Nanobody design against a dinitrogenase iron-molybdenum cofactor biosynthesis domain protein

The target is a bacterial protein containing a dinitrogenase iron-molybdenum cofactor biosynthesis domain, and the sequence used may be just one domain of it.

Target sequence: MKVGVVLEDEKGLNGDVCAHFGQCKYFLIADIDNDKKKIININIVPNLAQHGGGGCVAVDEILKHNVTHVIAGGMGMGAQQKFLSAAVKVFGCSGKVQTALDNLMKDSLGGIDPCLDHGKGDECH

The binder is a 120-residue nanobody, numbered sequentially along its chain instead of by an antibody scheme.

Starting sequence: QVQLQESGGGLVQAGGSLRLSCAASGSLIKFMVVGWYRQAPGKEREQVAGISTDGDTYYADSVKGRFTISRDNDTVYLQMNSLKPEDTAVYYCAADFSGDELEPDDYLYWGQGTQVTVSS

In silico complex, binder last:
């Protein structure tokens, strides 16, 4: 399982999930062993989306990393449709990256809120 | 895959000190829970120290007050003071991305080991 997480900052696993998929500068790409429920590797990559491309261009960038799952605080409906067409599962979560990944491995994440400008306070349940 | 590299082992007289270091490929150690293990000939491997990503620490009773585990962004260290012949073993760095557990039952990554020999 290959999980893309949008990052609020450069702190990787030690940081927070970004609230807006298309606006974040970095992705964390986690390789997860589904049988052991463990992170086996991470890679932090820049979002190389072109100027003015927004969320849909950011989808193309993260898909280059062969992700099967994506976690973000919020995501526009256009980006959600592109992920659906690529057979990529999308989940909504705010707060710590490590908590979001742990909840994903426990099947405890729900769907993502479209285009919400929610601040801090949404937790992964 | 992540590769761990230990350094700092060697021969030292009883009462002496050594400092072991552990680094991970790709500068990934800062995201990992790290433990130091040792195995003497004919004995089971035992964890002697551990450190979380937040800096919380664990020590086995046999090394408390003599060994200190610490970290920076690139390296985890084991400072070994007041060494005894009983500390003679191969020392292994072990690491996992499971950030909050100091004593995981099954670390994913292991170094090759470094020999520590304490002579009287």

The target's site includes the loop from K11 to N14 and the mostly strand stretch from K36 to I44, which offers both lysines and isoleucines. At the start, the binder meets it with L28, K30 and F31 in CDR1 and with D96, F97, D106, L108 and Y109 in CDR3. All structures and outcomes here are computed, and no affinity is measured. Each round alters the working design, the best so far, and is compared with it.

1. Q: What happens with F31Y in CDR1 and F97Y in CDR3? A: The variant comes out behind in the prediction and is set aside. Binder F31 lies against target G12, L13, I42 and I44, while F97 covers target L13 and I39 through I42. The tyrosines yield no reliable model of the complex. An added hydroxyl may be costly to bury among these largely nonpolar residues, but this round cannot say which position objects.

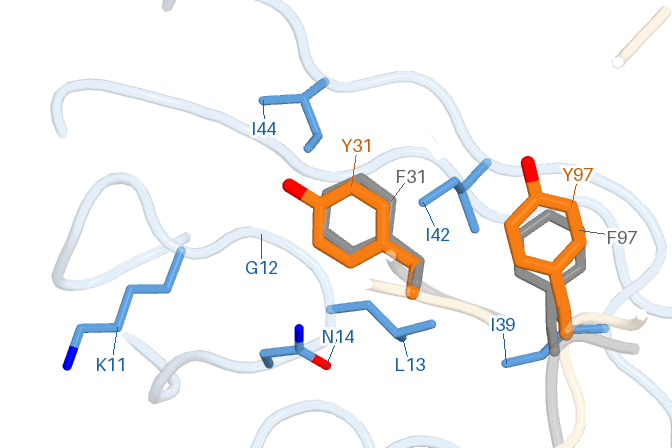
F97Y and F31Y near target L13, I39, I42 and I44, with old side chains gray, new ones orange and target residues blue. Throughout, dashed lines are the polar contacts of just the one model drawn; the text goes by what most predictions agree on, which may be fewer bonds.

2. Q: How do L28Y, F97W, D106G and L108I fare together? A: Predicted affinity falls sharply. In the working design, binder L28 rests on target I42, L108 rests on target I40, and D106 makes a backbone hydrogen bond with target K38. The variant's placement is uncertain. Larger rings at 28 and 97 could crowd the isoleucines, and glycine could loosen CDR3, but these effects cannot be separated.

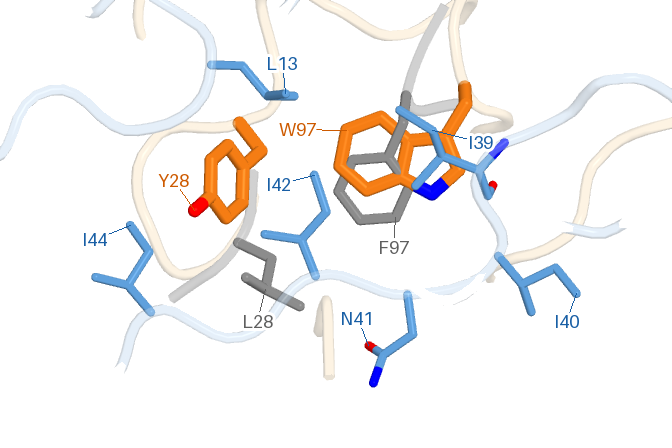
F97W and L28Y beside target L13, I39, I40 and I42.

3. Q: What comes of K30H and F31V, both in CDR1? A: This pair lands far behind in the prediction. Binder K30 has a backbone hydrogen bond with target N14, which histidine could in principle keep. Valine, however, has much less surface than phenylalanine for covering target L13, I42 and I44. That is a plausible cost, though there is no dependable pose to check it against.

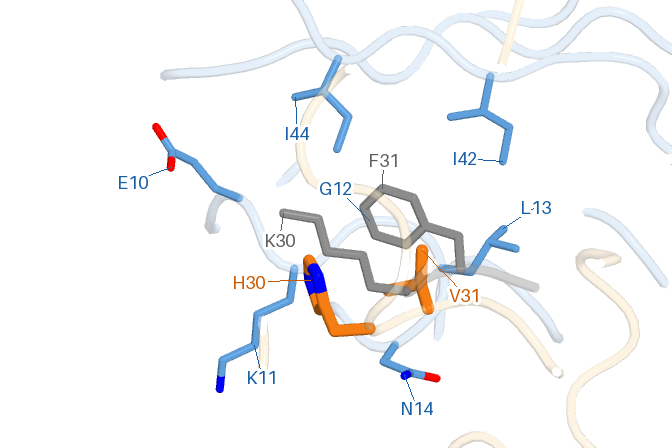
F31V and K30H near target L13, N14, I42 and I44.

4. Q: What follows from F31M and D96G? A: There is a large fall in predicted affinity, and the starting design stays in place. Binder D96 forms a salt bridge with target K38 that glycine cannot make. Methionine keeps position 31 hydrophobic but trades a flat ring for a flexible chain. Either could matter, and the model finds no convincing way to dock the variant.

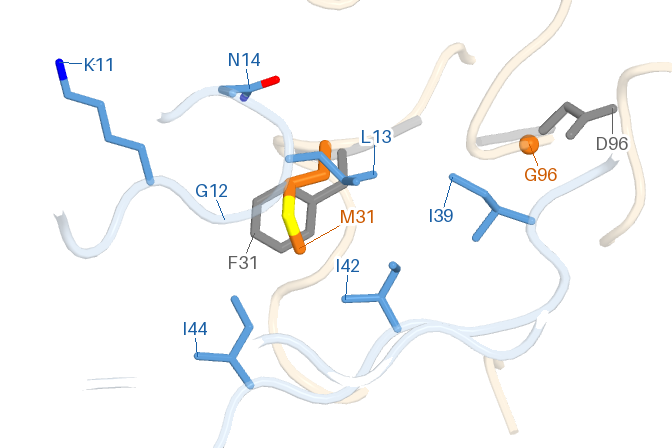
F31M and D96G with target L13, I39, I42 and I44.

5. Q: How does F31Y do alongside Y109F in CDR3? A: The pair comes out ahead in the prediction and becomes the working design. Binder Y31 keeps the phenylalanine's contacts and also reaches target N14, a polar neighbor that may suit its hydroxyl. Position 109 gives up a hydrogen bond to the backbone of target I40 and packs against that residue instead. Nearby, binder D106 gains a salt bridge with target K38, and L108 now leans on that lysine too. Neither change is isolated, but the result suggests that F97Y was the liability in round 1.

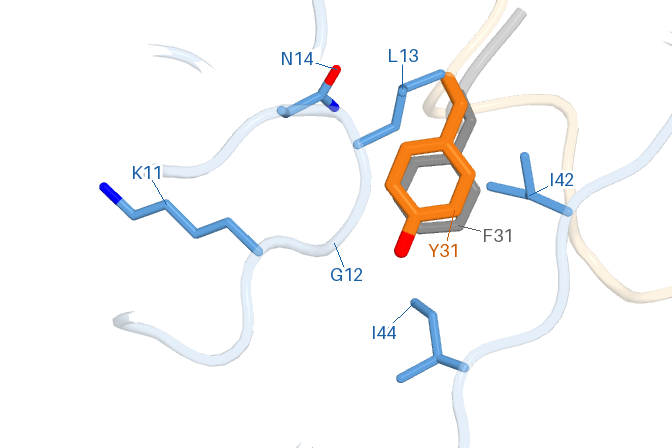
F31Y among target G12, L13, N14, I42 and I44.

6. Q: What is the effect of Y31D with T53Y in CDR2? A: Predicted affinity drops steeply. Binder T53 only grazes target N14, whereas Y31 spans the target's loop and its I42 and I44. No trustworthy pose emerges for the variant. Aspartate probably suits that hydrophobic patch poorly, and a bulky tyrosine at 53 may add crowding.

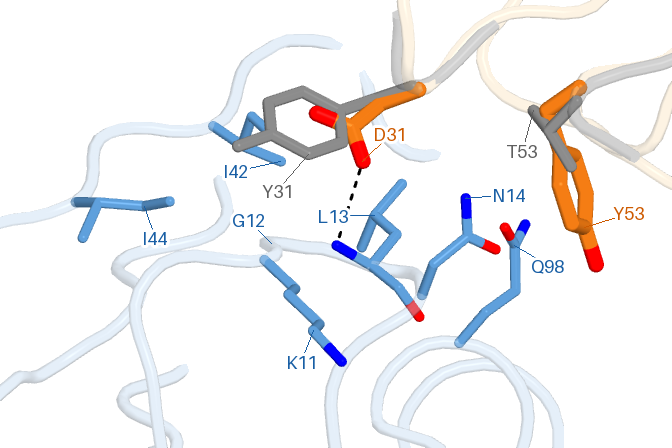
Y31D and T53Y near target L13, N14, I42 and I44.

7. Q: Where do D56S in CDR2 and S98N in CDR3 leave the design? A: It comes out about level in the prediction, so neither change is kept. Binder position 56 has no lasting contact with the target as aspartate or as serine. Binder S98 brushes target K38, and asparagine adds only a faint touch on the target's helical Q98. Such marginal contacts fit the unchanged outcome.

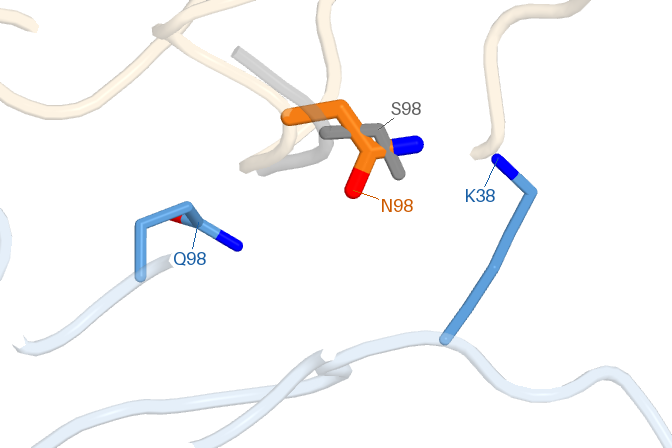
S98N beside target K38 and Q98.

8. Q: What happens when Y31D is paired with D106N? A: The variant finishes far behind in the prediction. Binder D31 hydrogen-bonds to the backbone of target L13 and still packs against L13 and I42, but loses the tyrosine's hold on target G12, N14 and I44. Binder K30 also loses its backbone bond with target N14. Neutral N106 gives up the salt bridge and scarcely reaches target K38. The new hydrogen bond apparently cannot make up for the lost packing and charge pairing.

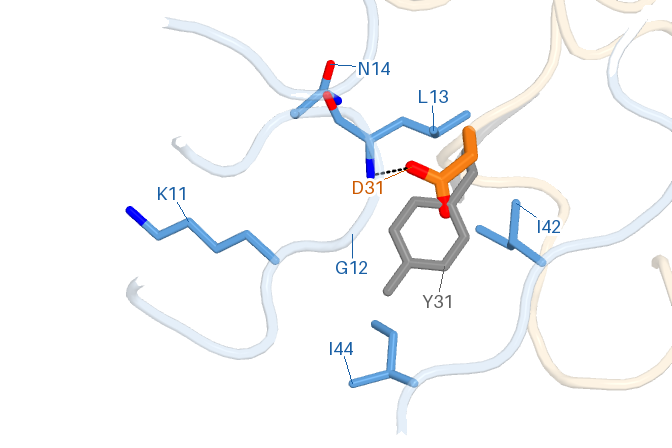
Y31D against target G12, L13, N14, I42 and I44.

9. Q: How do D96P and L108I, both in CDR3, fare? A: Predicted affinity falls a long way. Binder D96 packs against target K38 and pairs with its charge, while L108 touches target K36, K38 and I40. Proline removes the charge and constrains the backbone, and isoleucine branches closer to the main chain than leucine. Either might unsettle the loop, but the variant's pose is too uncertain to tell.

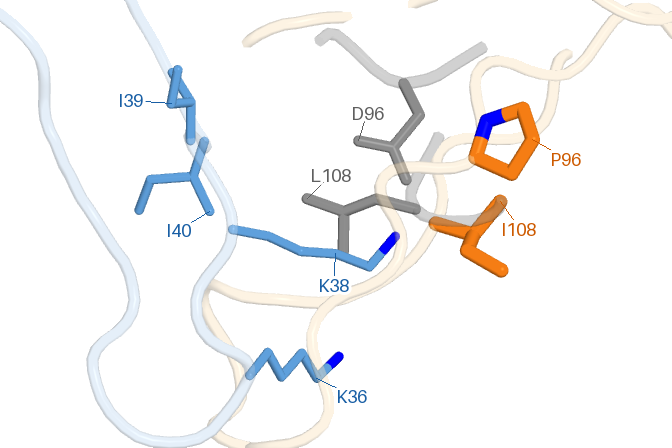
L108I and D96P near target K36, K38 and I40, with the variant laid onto the earlier design's pose.

10. Q: What do K30R, Y31M, T53I and L108W do as a set? A: The prediction puts them well behind, by a large margin. Binder positions 30, 31 and 53 all border target N14, and 108 sits by target K36, K38 and I40. Methionine again removes the ring at 31, and tryptophan may be too large at 108. With no credible complex and so much altered, the cause remains open.

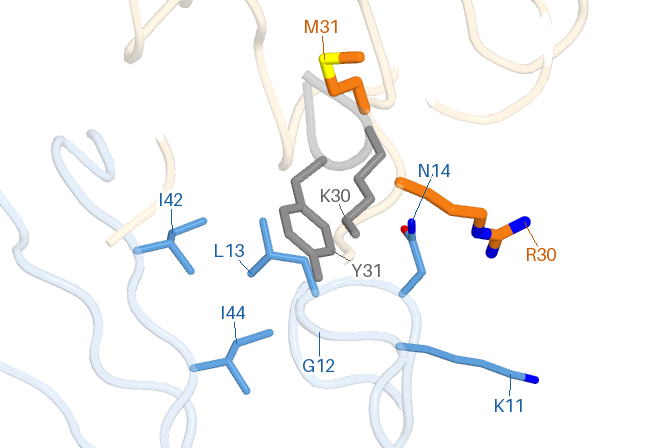
Y31M and K30R near target G12, L13, N14 and I42.

11. Q: What is the result of Y31K with F97S? A: Predicted affinity falls heavily, and the variant has no settled pose. Binder Y31 and F97 both press on target L13 and I42, forming what looks like the hydrophobic center of the interface. A charged lysine and a small polar serine would probably leave much of that surface poorly covered.

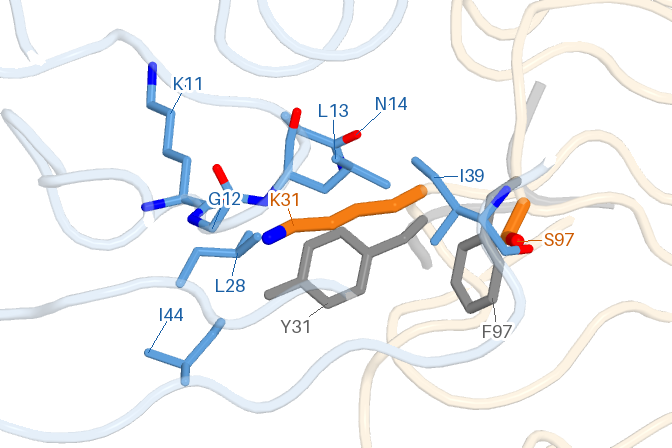
F97S and Y31K near target L13, I39 and I44, with the variant laid onto the earlier design's pose.

12. Q: How does the design respond to Y31S and L108D? A: It comes out far behind in the prediction, leaving the round 5 design in place. Serine is too short to match binder Y31's reach from target N14 to I44. Aspartate at 108 might attract target K36 and K38, but it replaces a leucine that also covers target I40. Lost nonpolar contact is a reasonable guess, as the complex cannot be modelled with confidence.

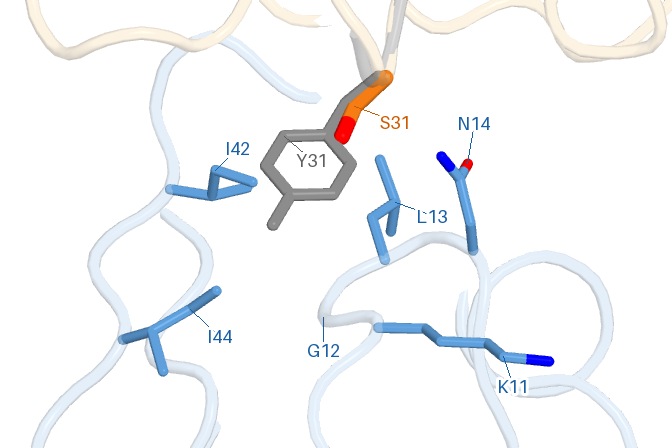
Y31S near target L13, N14, I42 and I44, with the variant laid onto the earlier design's pose.

13. Q: What comes of S98N, G99Q, D100G and P104R, all in CDR3? A: Predicted affinity rises sharply, and all four changes enter the working design. Where serine only brushed target K38, binder N98 packs against it and hydrogen-bonds to the backbone of target K37 and I39. Binder Q99 rests on target Q98, which glycine hardly reached. Position 100 stays without steady contact, and R104 brings a positive charge near target K38, a repulsion that does not explain the gain. Since S98N made no such bonds in round 7, its new neighbors may reshape the loop so that its amide can reach the strand.

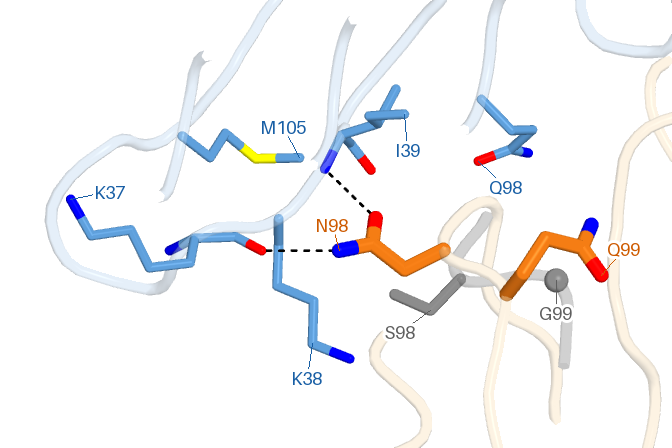
S98N and G99Q beside target K37, K38, I39, Q98 and M105.

14. Q: What happens with Q99G and L108Q? A: The variant falls behind in the prediction and is not kept. Returning binder position 99 to glycine removes most of its contact with target Q98. Binder Q108 packs against target K38 and hydrogen-bonds to the backbone of target I39, but gives up leucine's contact with target I40. The lost packing seems to outweigh these gains, though each change's share is unknown.

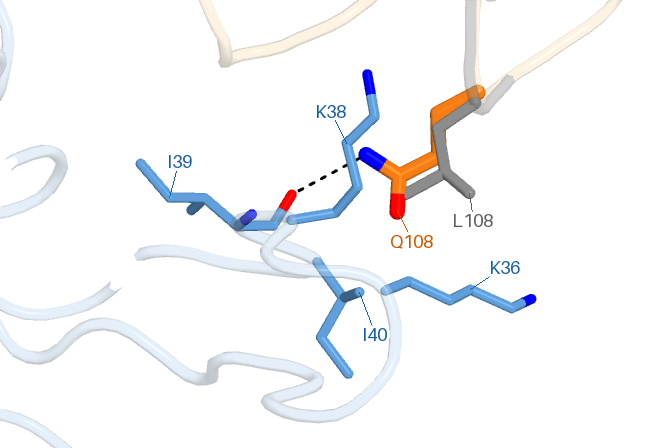
L108Q beside target K36, K38, I39 and I40.

15. Q: How do L28R and Y31I in CDR1 fare? A: They bring a steep fall in predicted affinity, with no reliable pose. Binder L28 and Y31 both lie against target I42. Arginine puts a charge beside that nonpolar side chain, while isoleucine, though hydrophobic, lacks tyrosine's reach and flat face. Both are plausible costs.

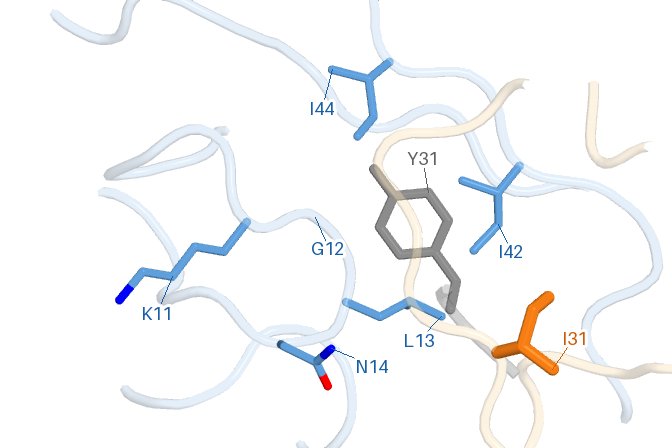
Y31I near target L13, N14, I42 and I44.

16. Q: What follows from L28F and D106E? A: The pair ends far behind in the prediction and is set aside. Binder F28 packs against target I42 just as leucine does. E106 keeps the backbone hydrogen bond with target K38 but loses the salt bridge, and binder F97 slips off target N41. Glutamate's extra length may misplace the charge, or the larger ring may shift the fit, so even conservative changes can be costly here.

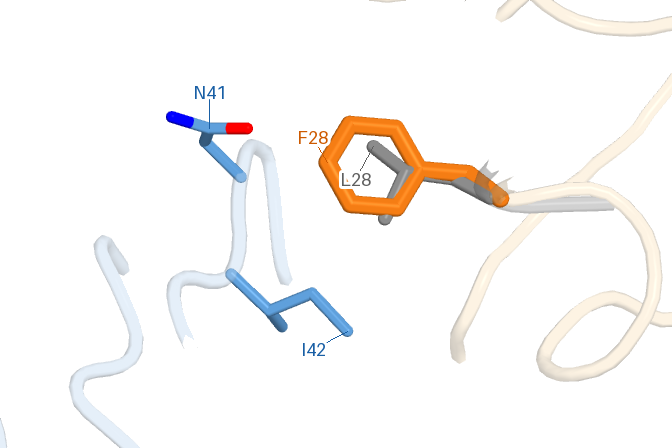
L28F beside target N41 and I42.

The best design overall is the one from round 13, carrying F31Y, S98N, G99Q, D100G, P104R and Y109F. It comes out far ahead of the start in the prediction, with a confidently modelled interface.

Final sequence: QVQLQESGGGLVQAGGSLRLSCAASGSLIKYMVVGWYRQAPGKEREQVAGISTDGDTYYADSVKGRFTISRDNDTVYLQMNSLKPEDTAVYYCAADFNQGELERDDYLFWGQGTQVTVSS

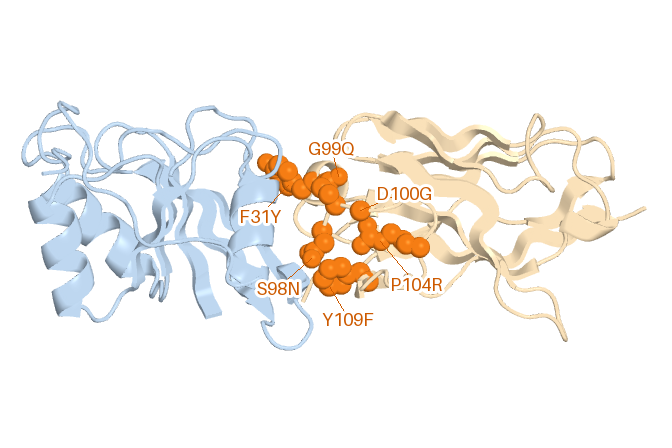
The whole final complex, with the target pale blue, the binder pale orange and side chains that differ from the start as orange spheres.

What, then, does this target want from a binder? The predictions favor aromatic rings over its L13 and I42 patch: tyrosine at binder position 31, reaching target N14, and phenylalanine at 97, along the strand. Around them they favor L28 against target I42, and L108 and F109 against target I40. On the polar side, they favor aspartates at 96 and 106 paired with target K38, and a CDR3 in which N98 bonds to the strand's backbone while Q99 meets target Q98.

They disfavor variants that lose the ring at 31, replace F97, L28 or L108, or alter either of those aspartates, even to glutamate at 106. New hydrogen bonds do not rescue the variants that give up packing to make them. Because every round combines changes, these preferences are firmer as a pattern than at any single position.